# Editing a nanobody against a Streptomyces DUF3224 protein

The target is a DUF3224 domain-containing protein from Streptomyces.

Target sequence: MKKLNLGGPPGPNLGDAMILSLDVFQNGRKIGVGDGTFTTTRVTGSGPNSVVESQGIFTLRLPDGQLSIQFIQLRDDEQVLPVAVTGGSGVFRGAGGDGTITKGNNSGVVKLHLQFA

Starting nanobody, numbered sequentially along the chain: QVQLVESGGGLVQPGGSLRLSCAASGFFFIFFAIIWVRQAPGKGPEWIAYIGPGGSTGRDDSTKGRFTISRDNAKNTLYLQMTSLKPEDTALYYCARGARDGGVWKYRGPGTQVTVSS

The two are predicted to dock like this:
Amino acid sequence: MKKLNLGGPPGPNLGDAMILSLDVFQNGRKIGVGDGTFTTTRVTGSGPNSVVESQGIFTLRLPDGQLSIQFIQLRDDEQVLPVAVTGGSGVFRGAGGDGTITKGNNSGVVKLHLQFA
Amino acid sequence: QVQLVESGGGLVQPGGSLRLSCAASGFFFIFFAIIWVRQAPGKGPEWIAYIGPGGSTGRDDSTKGRFTISRDNAKNTLYLQMTSLKPEDTALYYCARGARDGGVWKYRGPGTQVTVSS
């Protein structure tokens, strides 16, 4: 993964983004991938004392379908991030709902409560 | 528990290059600000590079574009690529997870020594 800095001042800048490809596990088994972006949407303060707000948009490619999720991290010390399920395909067609990401050791634990129209 | 471990330092001639590593464990660093700091003998700590949540990066102007930060998500590891090294780059280099608690670098590694000398 490479990071682009498009000429802003030193430190975090509005619009900076990571492009991420993550493995998705369930019960210890890899079941798919989670690809997406994590984008800086607000910066308060400067330098190493900056507080950075970021938006995550991810698609989970799973057996038989995909799910889309979105969230905002307001601060890096938030242990649990609420997420929205914004859609699905395949077996997840019509999916909505919500869930959480809980930050763990080298991982984020995703729990989703899916609802279908 | 949060742990940061640096490696890749050493003795290098002026004009040389080194790549430093910061291996993180106990957290998934894509959600956290992580900074590179250096401290020369008799000097205070100097912030040199930053990577934040959402992938933002920055560096202090004192390096004049010679240092590049990067990361490997599979290994939970940051890298600092240093080029065109000068004697004034001699320092202990360490990484720290951001200073949320009033500017204190609560989680930092022990550092890796970089010495630039003929």
């Amino acid at each position: 993964m490479k990071k682009l800095n498009l000429g802003g001042p030193p430190g975090p800048n509005l619009g900076d983004a990571m492009i991420l490809s993550l493995d998705v596990f369930q019960n210890g088994r890899k079941i798919g991938v989670g690809d997406g972006t994590f984008t800086t949407t607000r910066v308060t303060g400067s330098g190493p004392n900056s507080v950075v707000e970021s938006q995550g948009i991810f698609t989970l490619r799973l057996p038989d379908g995909q799910l889309s999720i979105q969230f905002i991290q307001l601060r890096d010390d938030e242990q649990v991030l609420p997420v929205a399920v914004t859609g699905g395909s395949g077996v997840f067609r019509g999916a909505g709902g919500d869930g959480t990401i809980t930050k763990g050791n080298n991982s984020g634990v995703v729990k989703l409560h899916l609802q279908f129209a | 528990q949060v742990q940061l471990v640096e490696s890749g330092g050493g003795l290098v001639q002026p004009g040389g290059s080194l790549r430093l590593s910061c291996a993180a464990s106990g957290f998934f660093f894509i959600f956290f600000a992580i900074i590179w700091v250096r401290q020369a003998p008799g000097k205070g700590p100097e912030w040199i590079a930053y990577i934040g949540p959402g992938g933002s990066t920055g560096r202090d102007d004192s390096t004049k574009g010679r240092f590049t930060i990067s990361r490997d998500n599979a290994k939970n590891t940051l890298y600092l690529q240093m080029t065109s090294l000068k004697p004034e780059d001699t320092a202990l280099y360490y990484c720290a997870r951001g200073a949320r608690d009033g500017g204190v670098w609560k989680y930092r590694g022990p550092g890796t020594q970089v010495t630039v000398s003929s």

Every structure and binding verdict here comes from prediction, not from measurement.

## CDR1 and its neighbouring loops

Problem: The first mutant carries F28I in the nanobody's CDR1 and G58A in CDR2. The starting design has no reliable placement on the target, so neither residue has known contacts. Do these edits raise predicted binding?

Solution: They don't; they lower it. The mutant cannot be placed either, so contacts offer no explanation. The starting design remains the parent sequence, which changes only when a mutant beats it.

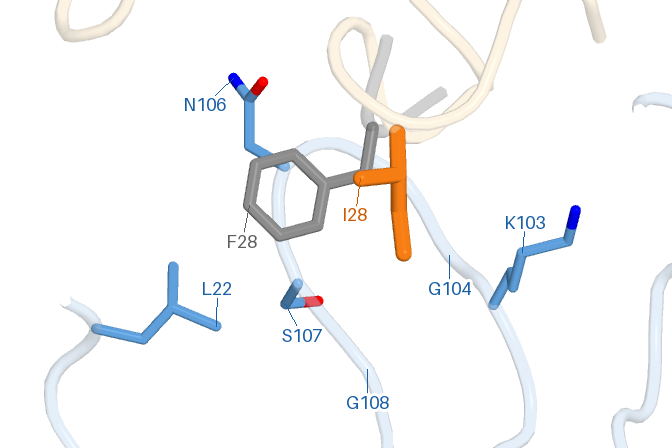
F28I near target L22, K103 and N106, with the old side chain gray, the new one orange and target residues blue. The close-ups each come from a single predicted structure, whose polar contacts are dashed; the text counts only contacts that most of the models share.

Problem: A33R in CDR1 and A99R in CDR3 replace two alanines whose contacts are likewise unknown. Is predicted binding tighter, looser or the same?

Solution: Tighter, and both edits carry forward. The nanobody now has a defined position, with R33 packing against target P48 and hydrogen-bonding to target P48, S50 and D76. R99 sits near the like-charged target R75. Arginine's reach and hydrogen-bond donors plausibly suit the backbone of the target's P48 loop, but neither edit is tested alone.

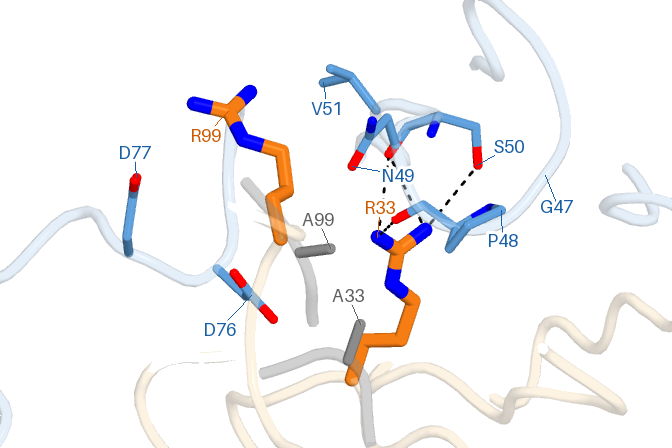
A33R and A99R with target P48, N49, S50 and D76.

Problem: F29Q changes a CDR1 residue that makes no lasting contact with the target. How does the mutant stack up against the parent sequence?

Solution: It is predicted to fall behind, and its placement becomes uncertain. Contacts don't explain this, though the ring may help shape CDR1.

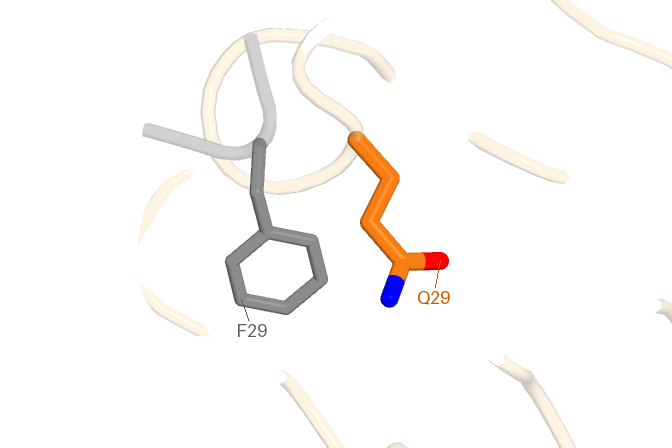
F29Q, with no target residue close enough to draw.

Problem: G54E and G55H put side chains on two CDR2 glycines. G54 forms backbone-to-backbone hydrogen bonds with target A17 and M18, while G55 grazes the same strand. Should this count as a gain-of-binding mutant?

Solution: No, it loses predicted binding and has no dependable pose. Side chains may hinder the close approach that backbone pairing needs.

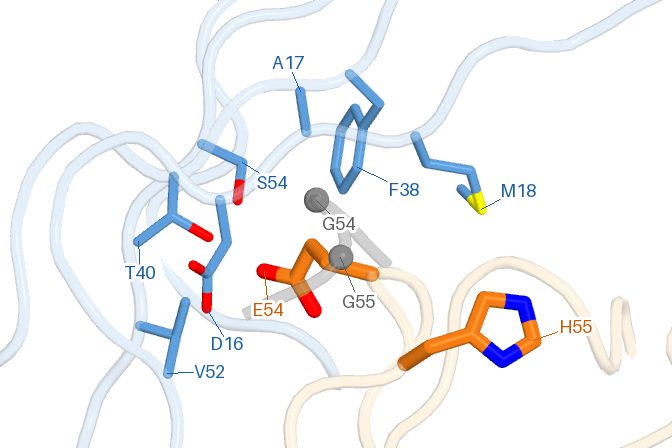
G54E and G55H beside target D16, A17 and M18.

Problem: F31Q replaces a CDR1 ring nestled among target F38, F71, Q73, L81 and K103. Is this mutant predicted to be the better binder?

Solution: No, it is predicted to be far worse, with no settled position. A polar amide is probably a poor substitute for phenylalanine in this largely hydrophobic pocket.

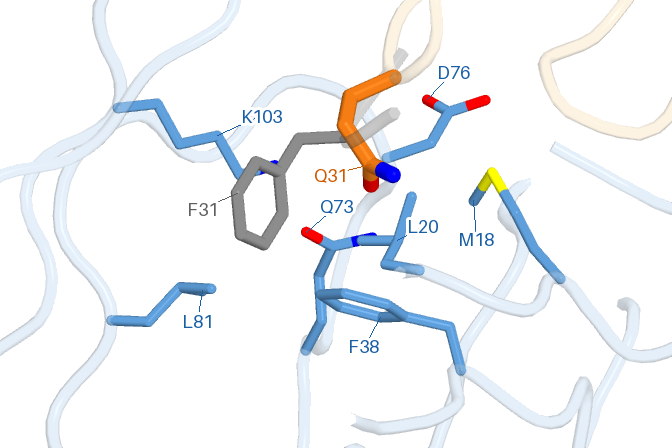
F31Q among target F38, Q73, L81 and K103.

## CDR2 and CDR1 along the target's strands

Problem: R33T removes the arginine that bonds to target P48 and S50. P53Y enlarges a CDR2 proline that brushes target M18, F38, S54 and Q73. Does the pair raise predicted binding?

Solution: It doesn't; it lowers it, and no clear pose emerges. Threonine is probably too short to replace arginine's bonds, although the tyrosine could also be responsible.

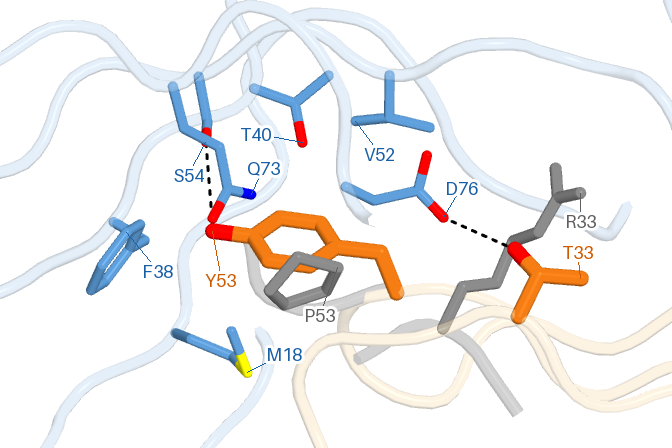
P53Y and R33T with target F38, V52, Q73 and D76.

Problem: P53L replaces the same lightly touching proline, and R99S removes the positive charge near target R75. What is the predicted verdict: tighter, looser or the same?

Solution: Much looser, with no trustworthy placement. Any relief of charge repulsion seems to be outweighed, perhaps because CDR2 depends on proline's rigidity.

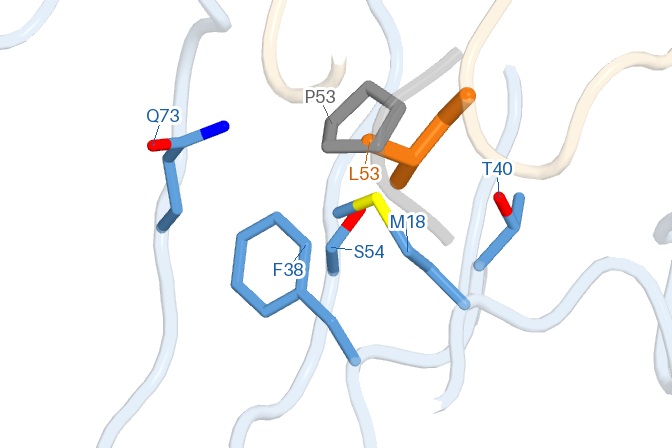
P53L facing target M18, F38, S54 and Q73.

Problem: F28H changes a residue that lies against target N106, S107 and G108 and pairs its backbone with target G104. R59Y changes a CDR2 residue resting on target P10. How does this mutant compare with the parent sequence?

Solution: It is predicted to be far behind and cannot be positioned reliably. The smaller, more polar histidine may cover the target loop less well, but R59Y could contribute too.

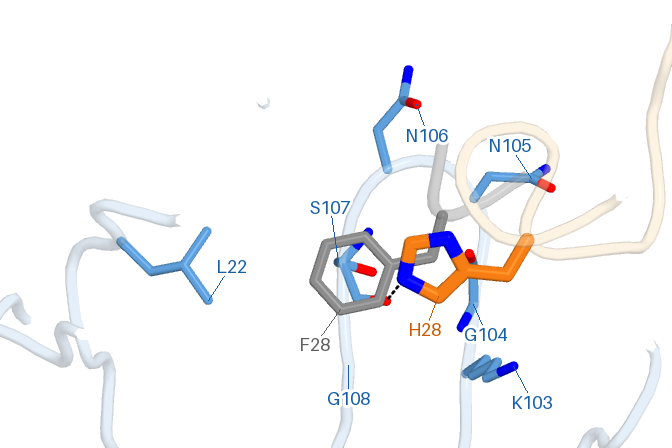
F28H beside target L22 and the stretch from K103 to G108.

Problem: P53L returns alongside G55S. Both original residues only skim the target, around its M18. Is this a gain-of-binding mutant?

Solution: No, predicted binding drops sharply and the pose is unresolved. Proline and glycine often define tight turns, so these edits may distort CDR2.

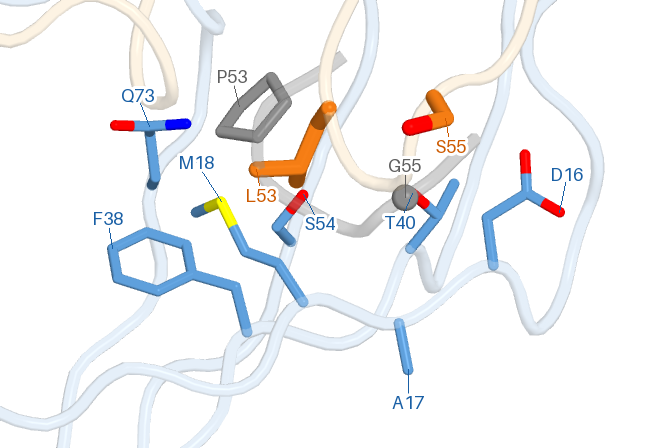
P53L and G55S with target D16, M18 and F38.

Problem: I35L moves a side-chain branch in CDR1, where isoleucine only just reaches target P48. Is the mutant predicted to bind better?

Solution: Yes, it is predicted better, and L35 joins the parent sequence. Leucine packs against target P48, probably because its shape fits the proline ring more closely. I30 also gains contact with target F38, and R99 with target N49. Meanwhile, R33 and Y50 each give up a hydrogen bond to target S50.

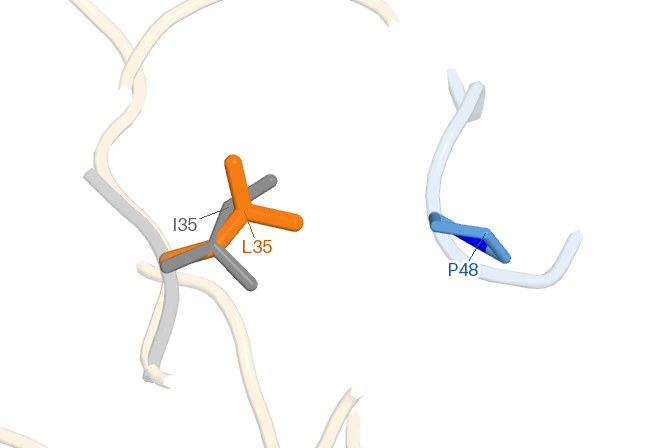
I35L next to target P48.

Problem: G52L and P53F add bulk to CDR2. G52 lightly touches target M18 and V52, and P53 now rests on target F38. Do the edits raise predicted binding?

Solution: They don't; they lower it greatly, leaving no convincing pose. Two large hydrophobic side chains together may crowd or reshape the turn.

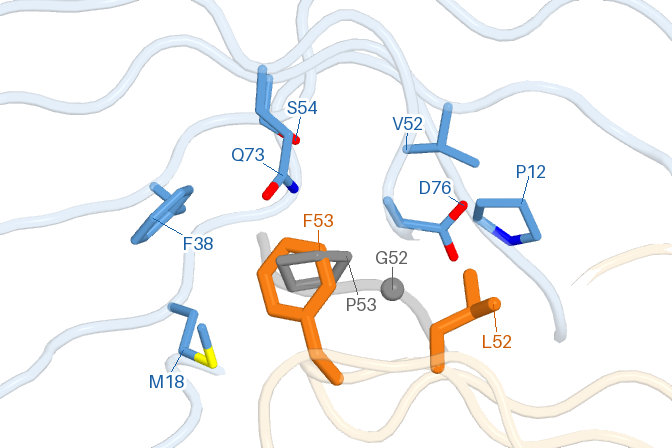
P53F and G52L near target M18, F38 and V52.

Problem: F31L puts a smaller hydrophobic residue where the ring contacts target F38, F71, L81, I101 and K103. Should we expect tighter, looser or unchanged binding?

Solution: Looser, by prediction, and the pose shifts. L31 touches target M18, F38 and K103 but misses F71, L81 and I101, and its backbone bond to target Q73 is gone. A new salt bridge from R33 to target D76 does not compensate. Together with F31Q, this suggests that the pocket favors a large ring as well as hydrophobicity.

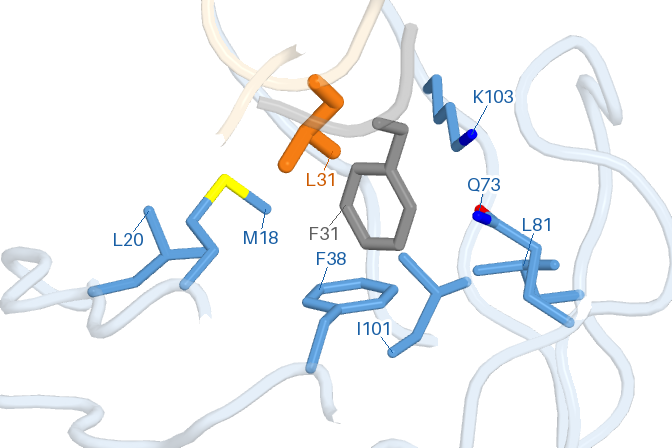
F31L among target M18, F38, L81, I101 and K103.

Problem: G52N replaces the glycine near target M18 and V52. S56D changes a CDR2 serine that touches and hydrogen-bonds to target T40. Where does this mutant stand against the parent sequence?

Solution: Ahead of it in predicted binding, so both edits are kept. N52 packs against target V52, D56 preserves the interactions with target T40, and R33 regains its lost bond to target S50. Modest polar side chains may fill this edge without disturbing the turn, though the credit cannot be divided.

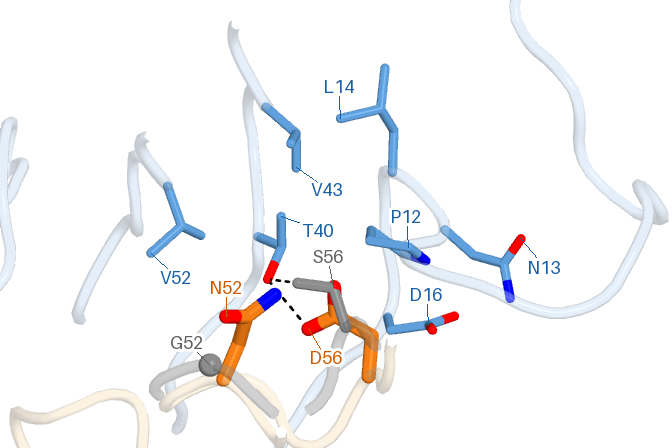
S56D and G52N with target D16, T40 and V52.

## The target's loops around CDR1

Problem: F28Y adds a hydroxyl to the ring lying on target N106, S107 and G108. R99S shortens the arginine that now touches target N49 and bonds to its backbone. Does this qualify as a gain-of-binding mutant?

Solution: No, the predicted loss is large. Y28 keeps target N106 and S107 but loses G108 and the backbone bond to G104. S99 merely grazes target P48 and N49, and framework contacts with target M18 and L20 disappear. A weaker hold on either target loop could explain the result.

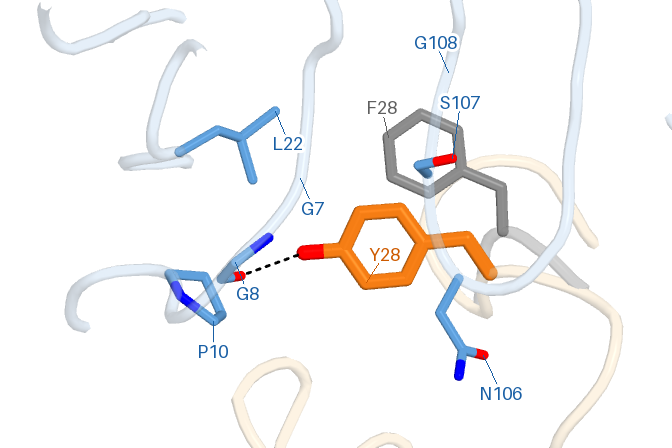
F28Y near target L22, N106, S107 and G108.

Problem: G26L replaces a CDR1 glycine whose backbone hydrogen-bonds to target N106. Is this predicted to be the better binder?

Solution: No, it is predicted to be much worse. The bond survives, but F28 loses contact with target G108, and F31 with target I101. Glycine may allow a backbone shape that seats both rings.

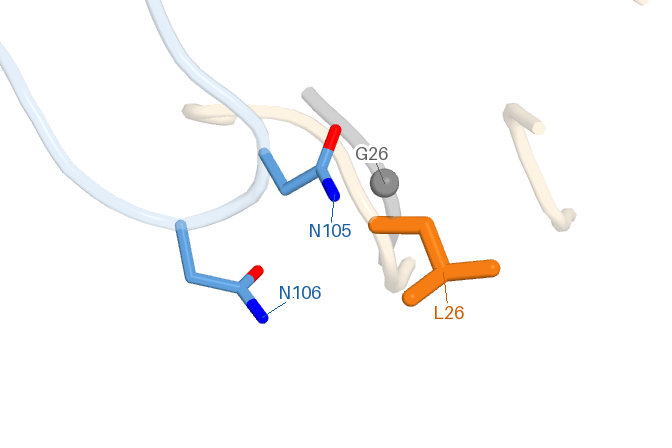
G26L beside target N105 and N106.

Problem: R33K keeps the positive charge at the position bonded to target P48, S50 and D76. D56P replaces the aspartate bonded to target T40. Does the pair raise predicted binding?

Solution: It doesn't; it lowers it steeply. K33 keeps the same hydrogen-bond partners, while P56 leaves target T40 for target N5 and D16. G26 also loses its bond to target N106. Proline's lack of a polar side chain is a plausible cause, but lysine is not cleared.

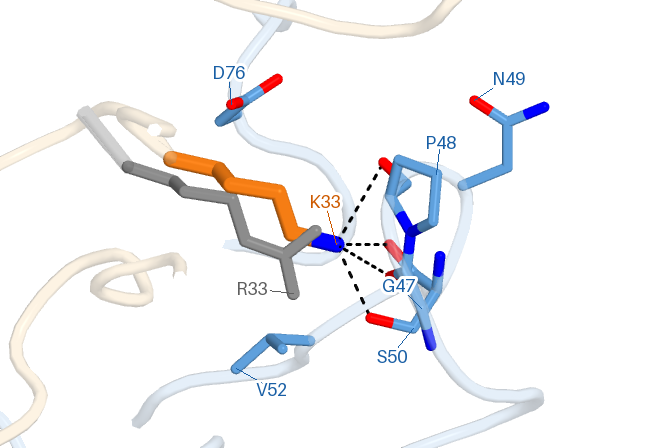
R33K with target P48, S50 and D76.

Problem: F32R replaces a CDR1 ring lying against target D76 and K103, and P53W replaces the proline on target F38. Is modelled binding tighter, looser or the same?

Solution: Far looser, despite new contacts. R32 bonds to the backbone of target D76, while W53 spreads over target F38, V52, Q73, R75 and D76 and bonds to target S54. However, I30 loses target F38 and F31 loses target I101. The new contacts may come at the expense of CDR1's hydrophobic fit.

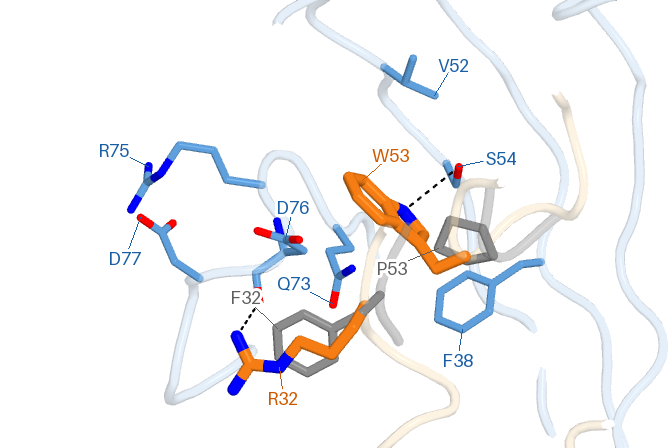
P53W and F32R among target F38, S54, Q73 and D76.

## What this target wants from a binder

The best design carries A33R, I35L, G52N, S56D and A99R. It is predicted to bind far better than the start, with moderate confidence in its modelled interface.

Final sequence: QVQLVESGGGLVQPGGSLRLSCAASGFFFIFFRILWVRQAPGKGPEWIAYINPGGDTGRDDSTKGRFTISRDNAKNTLYLQMTSLKPEDTALYYCARGRRDGGVWKYRGPGTQVTVSS

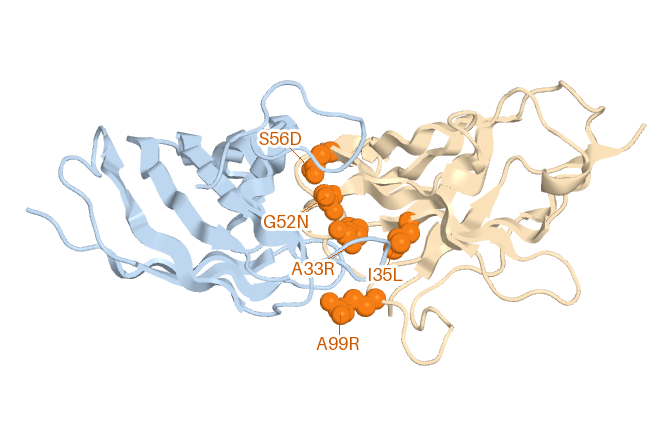
The final complex, with the target pale blue, the nanobody pale orange and side chains that differ from the start as orange spheres.

The predictions favor a hydrophobic CDR1. Phenylalanine suits position 31, in the pocket of target F38, F71, L81 and I101. Beside it, I30 covers target L20, L22 and F38, F28 lies along the target's N106 loop, and F32 meets target D76 and K103.

At the target's P48 loop, they favor hydrogen-bond donors combined with nonpolar packing. R33 and R99 bond to the loop's backbone, while L35, W47 and W105 surround its proline.

In CDR2, they favor a compact turn, with P53 on target F38, G54 paired with the backbone of target M18, and modest polar residues at 52 and 56 facing target V52 and T40.

The predictions argue against shrinking F31, making it polar, or introducing G26L or F29Q. Every mutant that replaces F28 or P53 also fares worse, though always alongside a second edit. Preserving the shape of these loops appears to matter more than adding contacts.